# Antibody Fv mutations against thioredoxin-1

The target was thioredoxin-1 from Inbricusvirus inbricus.

Target sequence: MTREEFDNAVAVGPKLMVRFTASWCGPCKVYGPVFDEVLDKHPEVNTLVIDADSNKELCASLGVRGLPTTMRFENGALYSTKVGSLTAGQLETILAG

Starting Fv, numbered sequentially along each chain: VH: EVQLQQSGAELVKPGASVKLSCTASGFTIDELAMHWVKQRPEKGLEWIGRISAYFGSTKYDPKFQDKATITADTSSNTAYLQLSSLTSEDTAVYYCAGSQSKYLAYWGQGTTLTVSS VL: DIQMTQSPASLSASVGETVTITCRASGNINYYFAWYQQKQGKSPQLLVYNAFLLADGVPSRFSGSGSGTQYSLKINSLQPEDFGSYYCQHGYSVPWTFGGGTKLEIK

This is the structural model for those sequences.
């Protein structure tokens, strides 16, 4: 995914949650199901899952240094970034904030 | 490398039950949701349902809620589709698939089920 | 339930032509939209996700577009390997549903 494609993806709706992951990332394997379960309850919030190994240049340009990383975008602008596995409660807090 | 290997073709009689299997390699099935999709020869694709093995939760299309049961066994890394009270309308190819976000990123090779008297 | 109306049901075109396949959702699906390619005798494979993002290894002659309830797949400069069936899908809500499919035949 190019940076332009990413910027277009974050611009198309009012709310977007992006999750950065990799197959070698142990915490990501547990976090993925939790993220999906929470976001299923919020269909007005779009989601994007990015494999860091296939998107190294994109991750570098976005400052993604650790995995998993969760970013919330609102109206095309980065609203928050959290590094590490989040609980369902932490995800709901990000969605509300 | 992610692969989904499905069980072999089945020929069964009306009224019976069948249990189809889908074994994953390259990931564990509790990392993502496992889905089942039906395809009849003259028809398109129909989503049956999914299981999140991590939570042990399932979701079904209402059309399949009394027909299909989706289960998972994390110790064998295998998802299952059980179909009950088989009729000729159940003759189809059945795919398992693994989702990322809201799309089906990984697909098994399909299992042909034939229901014939 | 959200229904996907896909058109055309079949399409015949020559190598080098550009074709467009469309899907209309019966309700807003917020870009939870994907395209799949199924070659004869094979399983479906992801082609486009989030309405416009190409899956890994998909040639740039494929492009997805749309918003709200209307989405399109465009194939520029058709190649012989592009023939097969194409399906759209929404993942906005349970149940997930597919369009009726488009069979693309190359002359």
């Amino acid at each position: 995914m190019t940076r332009e494609e990413f910027d277009n993806a974050v611009a198309v709706g009012p709310k977007l949650m992006v999750r950065f992951t990799a197959s070698w990332c142990g915490p990501c394997k547990v976090y993925g199901p939790v993220f999906d379960e929470v976001l299923d309850k919020h269909p007005e919030v779009n989601t994007l899952v990015i494999d860091a190994d296939s998107n190294k240049e994109l991750c570098a340009s976005l400052g993604v240094r650790g995995l998993p990383t969760t970013m919330r975008f609102e109206n095309g602008a980065l609203y928050s970034t959290k590094v590490g596995s989040l609980t369902a409660g932490q995800l709901e807090t990000i969605l509300a904030g | 490398e992610v692969q989904l290997q499905q069980s072999g073709a089945e020929l069964v009689k009306p009224g019976a039950s069948v249990k189809l299997s889908c074994t994953a390699s390259g990931f564990t099935i509790d990392e993502l949701a496992m889905h089942w999709v039906k395809q009849r020869p003259e028809k398109g694709l129909e989503w049956i349902g999914r299981i999140s093995a991590y939570f042990g939760s399932t979701k079904y299309d209402p059309k399949f809620q009394d027909k299909a049961t989706i289960t998972a066994d994390t110790s064998s890394n295998t998802a299952y589709l059980q179909l009950s009270s088989l009729t000729s309308e159940d003759t189809a190819v059945y795919y398992c698939a693994g989702s990322q976000s809201k799309y089906l990123a990984y697909w098994g090779q399909g299992t042909t089920l034939t229901v014939s008297s | 339930d959200i229904q996907m109306t896909q058109s055309p049901a079949s399409l015949s075109a020559s190598v080098g032509e550009t074709v467009t396949i469309t899907c209309r959702a019966s309700g807003n699906i917020n870009y939870y939209f994907a395209w799949y390619q199924q070659k004869q005798g094979k399983s479906p494979q992801l082609l486009v996700y989030n309405a416009f993002l190409l899956a890994d290894g998909v040639p740039s002659r494929f492009s997805g577009s749309g918003s709200g309830t209307q989405y399109s797949l465009k194939i520029n400069s058709l190649q012989p390997e592009d023939f097969g069936s194409y399906y759209c899908q929404h993942g906005y809500s349970v149940p997930w549903t597919f369009g009726g499919g488009t069979k693309l035949e190359i002359k």

All structures and outcomes described here were predicted by computation, and binding was never measured.

## 1. Heavy-chain E31D

Heavy-chain E31D, in CDR-H1, sent computed binding sharply down. Glu31 had rested against Lys29 on a target helix, and with aspartate the Fv could not be placed reliably. The charge was unchanged, so the longer reach of glutamate probably mattered.

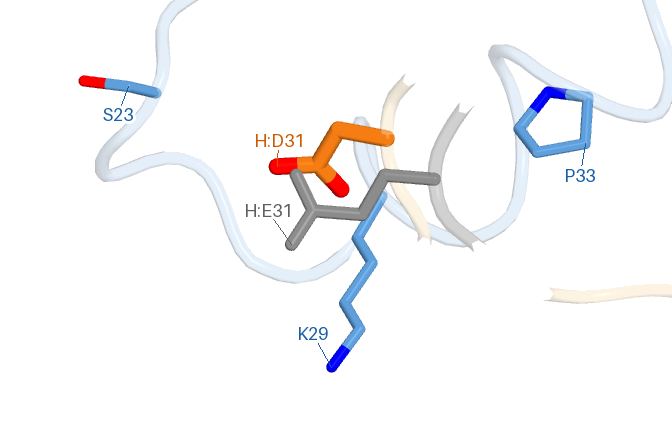
Heavy-chain E31D is shown near target Ser23, Lys29 and Pro33, with the old side chain gray, the new one orange and the target's residues blue. Dashes in these pictures mark polar contacts in a single prediction; the description keeps to bonds found in a majority of the models.

## 2. Heavy-chain Y54L and light-chain Y31I

Pairing heavy-chain Y54L with light-chain Y31I was predicted to be damaging. In CDR-H2, Tyr54 had covered a nonpolar patch of target Val30, Pro33 and Val34, whereas leucine reached only Pro33. In CDR-L1, Ile31 gave up the tyrosine's contact with target Val12 for packing and a backbone hydrogen bond at target Asn46. Reduced hydrophobic coverage may explain the decline, though neither mutation was isolated.

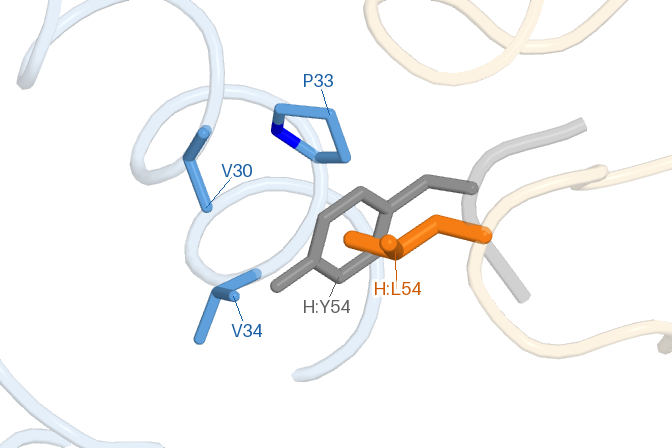
Heavy-chain Y54L is shown with target Val30, Pro33 and Val34.

## 3. Heavy-chain K102N and light-chain N30H

Computed binding fell steeply with heavy-chain K102N and light-chain N30H. Lys102 in CDR-H3 had formed a salt bridge with target Asp40, while Asn30 in CDR-L1 had hydrogen-bonded to the backbone of target loop residues Pro43 and Glu44. No dependable complex emerged. Either the missing positive charge or the bulkier histidine could have been responsible.

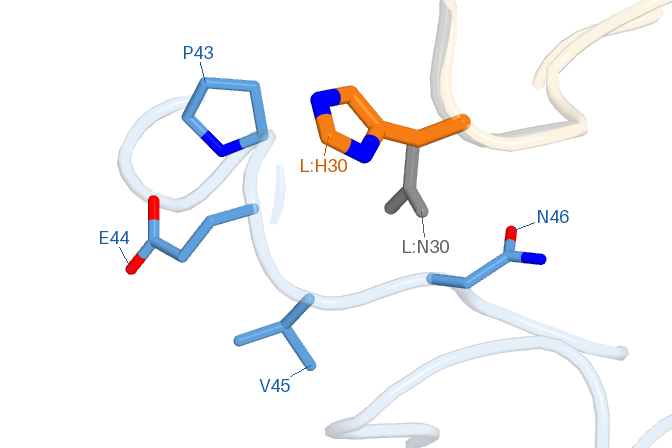
Light-chain N30H is overlaid on the parent's pose beside target Pro43, Glu44, Val45 and Asn46.

## 4. Light-chain N30D and Y32S

Two CDR-L1 mutations, light-chain N30D and Y32S, were together predicted to be severely damaging. Tyr32 had lain against target Pro43 and Asn46 and hydrogen-bonded to the Val45 backbone. The candidate had no settled position on the target. Serine removed a broad ring, and aspartate, unlike Asn30, could not donate a side-chain hydrogen bond, so both plausibly weakened the hold on this loop.

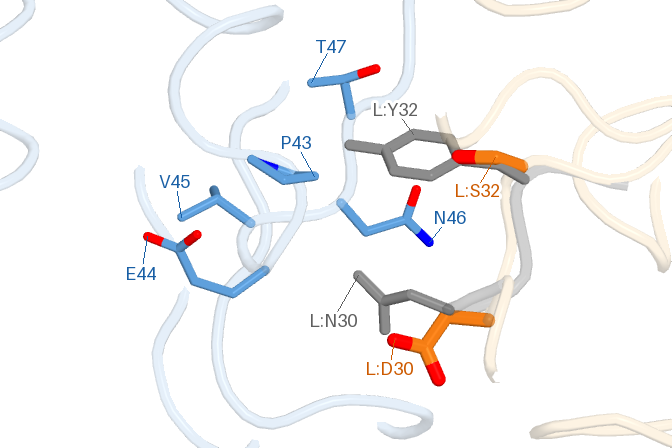
Light-chain N30D and Y32S are overlaid on the parent's pose with target Pro43 through Thr47.

## 5. Light-chain F52H

With light-chain F52H, computed binding went far down. Phe52 in CDR-L2 had packed against Asn8, Ala9 and Val12 on the target's N-terminal helix, and histidine left the docking uncertain. A smaller, more polar ring was probably a poor partner for the alanine and valine there.

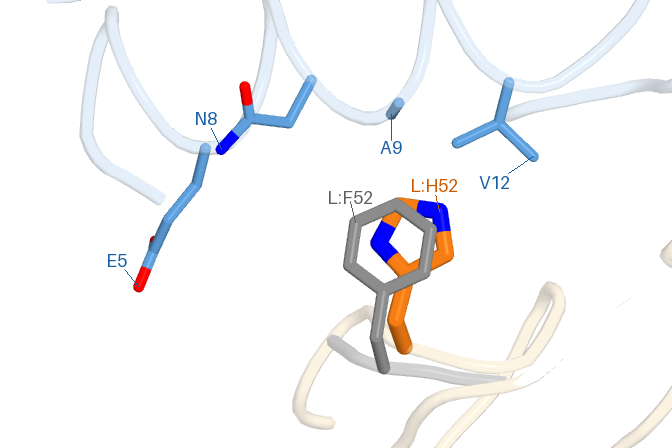
Light-chain F52H is shown with target Glu5, Asn8, Ala9 and Val12.

## 6. Heavy-chain F55N

Heavy-chain F55N lowered computed binding. Phe55 in CDR-H2 had spanned target Pro33, Val34 and Glu37, but asparagine only grazed Glu37. Neighbouring heavy-chain Tyr54 also lost contact with target Val30. The candidate appeared to have surrendered packing with little in return.

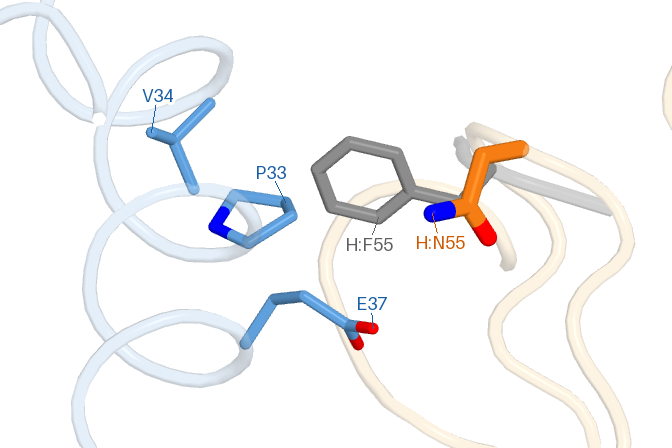
Heavy-chain F55N is shown beside target Pro33, Val34 and Glu37.

## 7. Heavy-chain F55T

At the same position, heavy-chain F55T was predicted to be damaging. Threonine kept contact with target Glu37 and added a hydrogen bond to it, but no longer covered Pro33 or Val34. In this parent sequence, the polar contact apparently did not repay the loss of the ring.

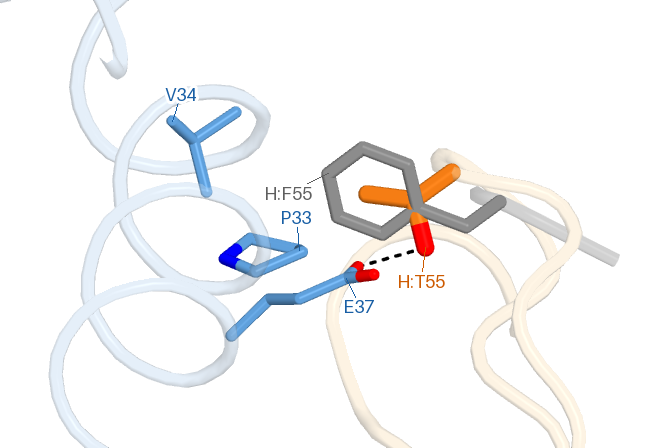
Heavy-chain F55T is shown with target Pro33, Val34 and Glu37.

## 8. Heavy-chain Y54L and light-chain Y32W

Combining heavy-chain Y54L with light-chain Y32W brought a large drop in computed binding. The heavy-chain tyrosine had contacted the target helix around Pro33, and the light-chain one the stretch from Pro43 to Asn46. The new complex was too uncertain to reveal replacement contacts. Y54L had already appeared in a weaker candidate, so tryptophan could not be judged separately.

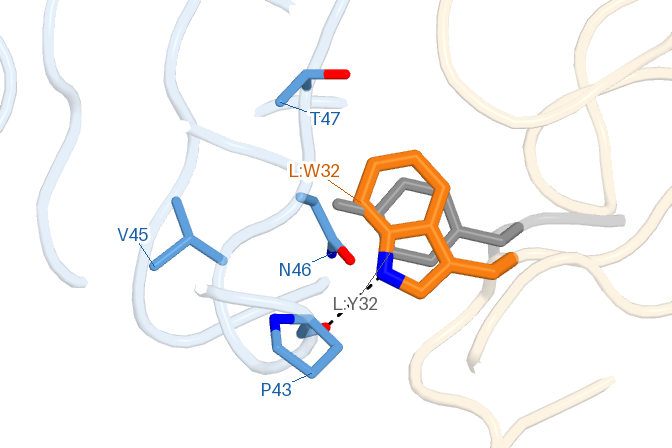
Light-chain Y32W is shown with target Pro43, Val45, Asn46 and Thr47.

## 9. Heavy-chain R50Y

The heavy-chain mutation R50Y was predicted to be highly damaging. Arg50 in CDR-H2 had made a salt bridge with target Asp40, and with tyrosine no reliable arrangement was found. The acid seemed to need this positive partner even with heavy-chain Lys102 still present.

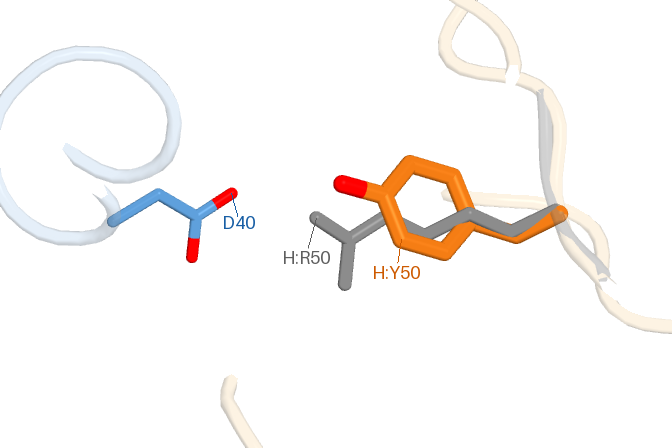
Heavy-chain R50Y is overlaid on the parent's pose next to target Asp40.

## 10. Heavy-chain E31D and F55Y

For heavy-chain E31D with F55Y, computed binding went down sharply. Glu31 had touched target Lys29, and Phe55 the same helix farther along, but the candidate's contacts could not be assigned. E31D alone had caused a large fall and could account for this one, leaving the effect of the tyrosine's added hydroxyl unknown.

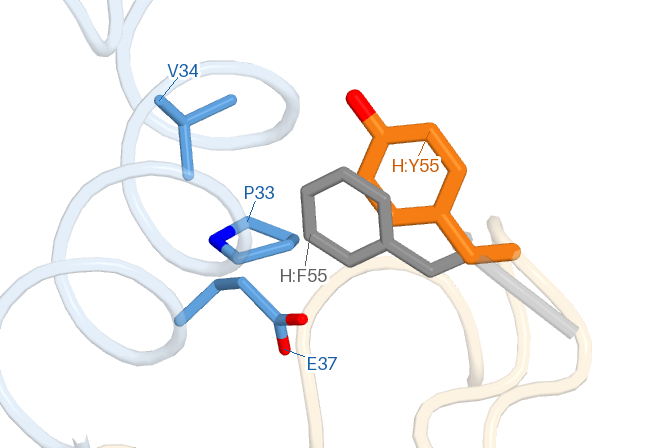
Heavy-chain F55Y is overlaid on the parent's pose with target Pro33, Val34 and Glu37.

## 11. Heavy-chain D30T

Heavy-chain D30T was predicted to be advantageous and entered the parent sequence. Asp30 in CDR-H1 had only brushed target Pro33, and threonine made similarly faint contact with Lys29 and Pro33. These marginal contacts did not explain the gain.

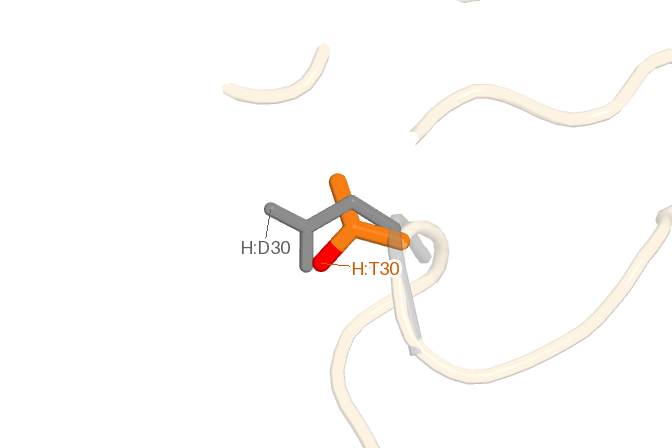
Heavy-chain D30T is shown with no target residue near enough to draw.

## 12. Heavy-chain T58I and S101N

Heavy-chain T58I and S101N took computed binding down from that of the new parent sequence. Position 58 in CDR-H2 had no persistent target contact with either side chain. In CDR-H3, Asn101 hydrogen-bonded to Thr47 on a target strand, as serine had. The contacts offered no clear reason for the decline.

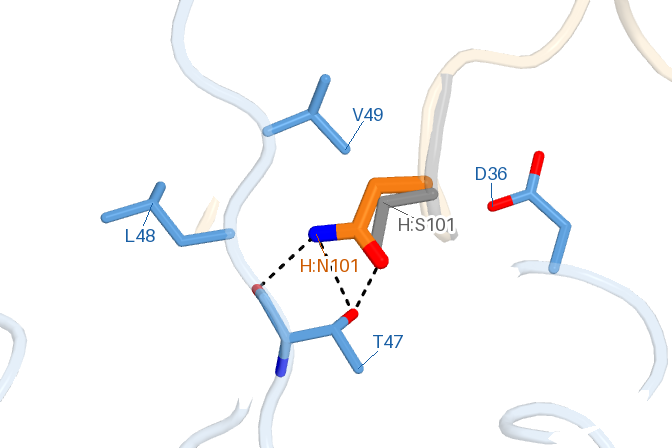
Heavy-chain S101N is shown with target Asp36, Thr47, Leu48 and Val49.

## 13. Heavy-chain S52V and S101N

A candidate carrying heavy-chain S52V and S101N was predicted to be strongly damaging to binding. Ser52 in CDR-H2 had made no lasting target contact, while Ser101 had bonded to target Thr47. The mutated Fv could not be positioned with confidence. Since the previous candidate also carried S101N and suffered less, suspicion fell on valine, whose branched side chain may have crowded CDR-H2.

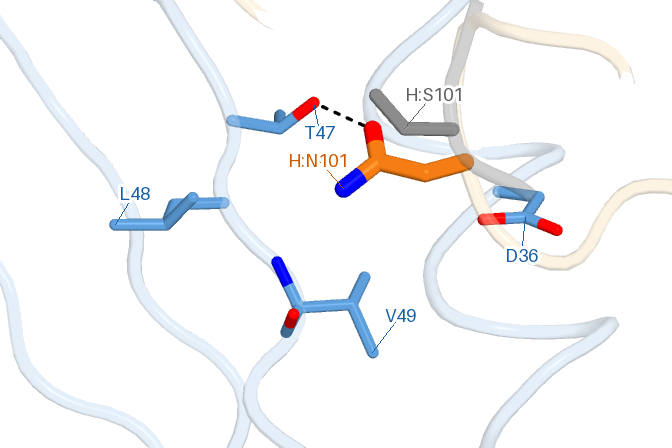
Heavy-chain S101N is drawn beside target Asp36, Thr47, Leu48 and Val49.

## 14. Heavy-chain A33F and K102R

Computed binding went up with heavy-chain A33F and K102R, and both were carried forward. Ala33 in CDR-H1 had lacked a stable contact, whereas phenylalanine reached target Asp36. Arg102 replaced the lysine's salt bridge with hydrogen bonds to the backbone of target Leu39 and Asp40, and lay against Asp40 and Pro43.

Light-chain contacts shifted too: Tyr32 gained a hydrogen bond to the target Thr47 backbone, Asn50 switched from that backbone to target Asn46, and Phe52 picked up packing on target Asn8. The added ring may have filled a gap, and arginine's broad guanidinium group may have suited the carbonyls at the helix end, but their contributions were not separated.

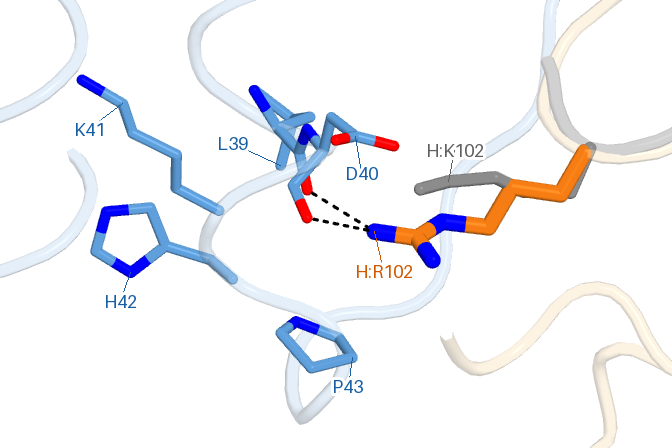
Heavy-chain K102R is shown with target Leu39, Asp40, Lys41, His42 and Pro43.

## 15. Heavy-chain R102K and light-chain N30S

Heavy-chain R102K together with light-chain N30S drove computed binding far down. Arg102 had bonded to the target backbone at Leu39 and Asp40, and Asn30 at Pro43 and Glu44. No trustworthy complex was obtained with the replacements. Both offered less reach and fewer hydrogen-bonding options, so either might have loosened the grip on the backbone.

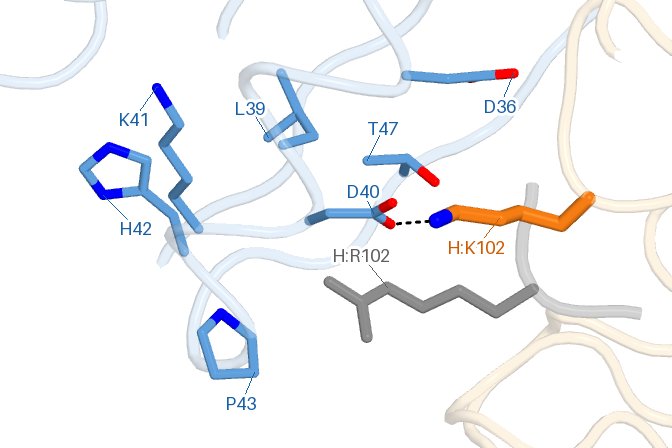
Heavy-chain R102K is shown with target Asp36, Leu39 through Pro43, and Thr47.

## 16. Heavy-chain F55S and light-chain Y32W

The combination of heavy-chain F55S and light-chain Y32W was predicted to be advantageous, and both joined the parent sequence. Ser55 exchanged the phenylalanine's packing for a hydrogen bond to target Glu37. Trp32 bonded to the target backbone at Pro43, where tyrosine had used Val45 and Thr47, and it rested on Asn46 and Thr47.

Heavy-chain Ser52 also gained a hydrogen bond to target Glu37, and heavy-chain Phe33 spread onto Glu37 and Asp40. Meanwhile, heavy-chain Tyr54 lost target Val30, heavy-chain Arg102 its bond to target Leu39, and light-chain Asn50 its bond to target Asn46. Support around target Glu37 may explain why a small polar residue was now acceptable at heavy-chain position 55. Neither mutation could take sole credit, and the contrast with candidate 8 suggested that the tryptophan's companions mattered.

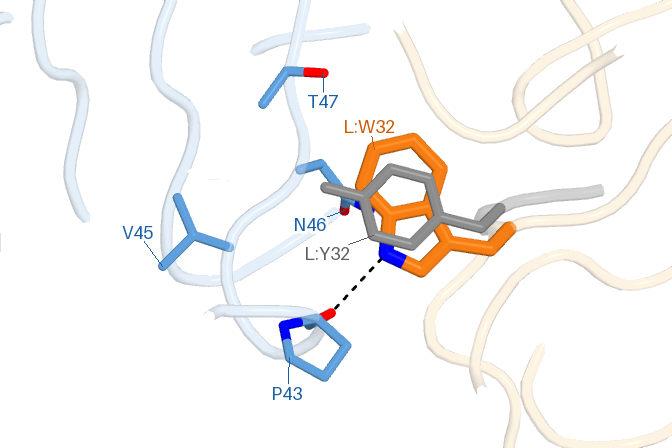
Light-chain Y32W is drawn beside target Pro43, Val45, Asn46 and Thr47.

## 17. Heavy-chain S101N

On its own, heavy-chain S101N was predicted to be tolerated, with computed binding about level, and it was not retained. Serine's hydrogen bond to target Thr47 became a glancing contact, while light-chain Phe52 gained packing on target Asn8. This pointed toward the partner mutations as the cause of the losses in candidates 12 and 13, although the parent sequence had since changed.

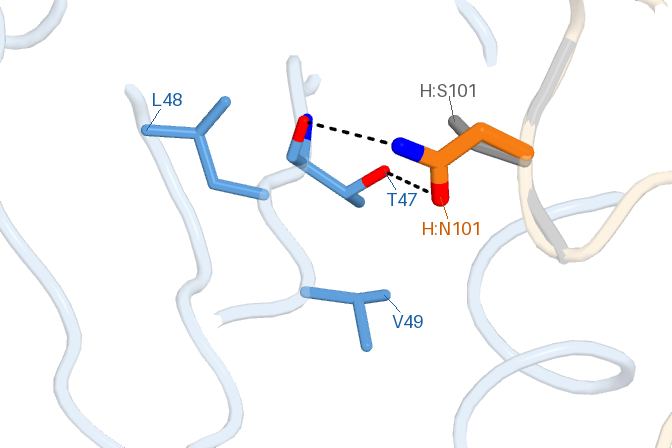
Heavy-chain S101N is shown with target Thr47, Leu48 and Val49.

## The final design and the target's preferences

Candidate 16 was the best overall, with computed binding far above the start. It carried heavy-chain D30T, A33F, F55S and K102R plus light-chain Y32W, and its interface was predicted with confidence.

Final sequence: VH: EVQLQQSGAELVKPGASVKLSCTASGFTITELFMHWVKQRPEKGLEWIGRISAYSGSTKYDPKFQDKATITADTSSNTAYLQLSSLTSEDTAVYYCAGSQSRYLAYWGQGTTLTVSS VL: DIQMTQSPASLSASVGETVTITCRASGNINYWFAWYQQKQGKSPQLLVYNAFLLADGVPSRFSGSGSGTQYSLKINSLQPEDFGSYYCQHGYSVPWTFGGGTKLEIK

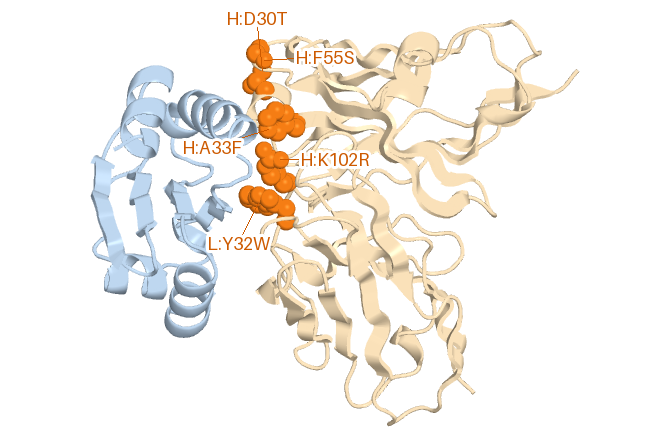
The whole final complex is shown with the target pale blue, the Fv pale orange and side chains that differ from the start as orange spheres.

Along the target helix from Lys29 to Asp40, the predictions favored positive charge at heavy-chain positions 50 and 102, where both arginines ended in salt bridges with Asp40. They also favored the reach of heavy-chain Glu31 toward target Lys29, and threonine over aspartate at heavy-chain position 30. The best combination set heavy-chain Tyr54 over target Pro33 and Val34, and heavy-chain Phe33 across target Asp36, Glu37 and Asp40. Small hydroxyl side chains at heavy-chain positions 52 and 55 hydrogen-bonded to Glu37.

On the light chain, the favored arrangement used the Asn30 amide and the Trp32 indole to engage the target backbone around Pro43, with nonpolar Phe52 against target Ala9 and Val12.

The predictions argued against shortening heavy-chain Glu31, swapping heavy-chain Arg50 for a neutral ring or making light-chain Phe52 more polar. Replacing light-chain Asn30 or heavy-chain Ser52 or Tyr54 also looked risky, though these were changed only in pairs. Removing the heavy-chain Phe55 ring was disfavored except in the combination where neighbouring residues took up contacts with target Glu37.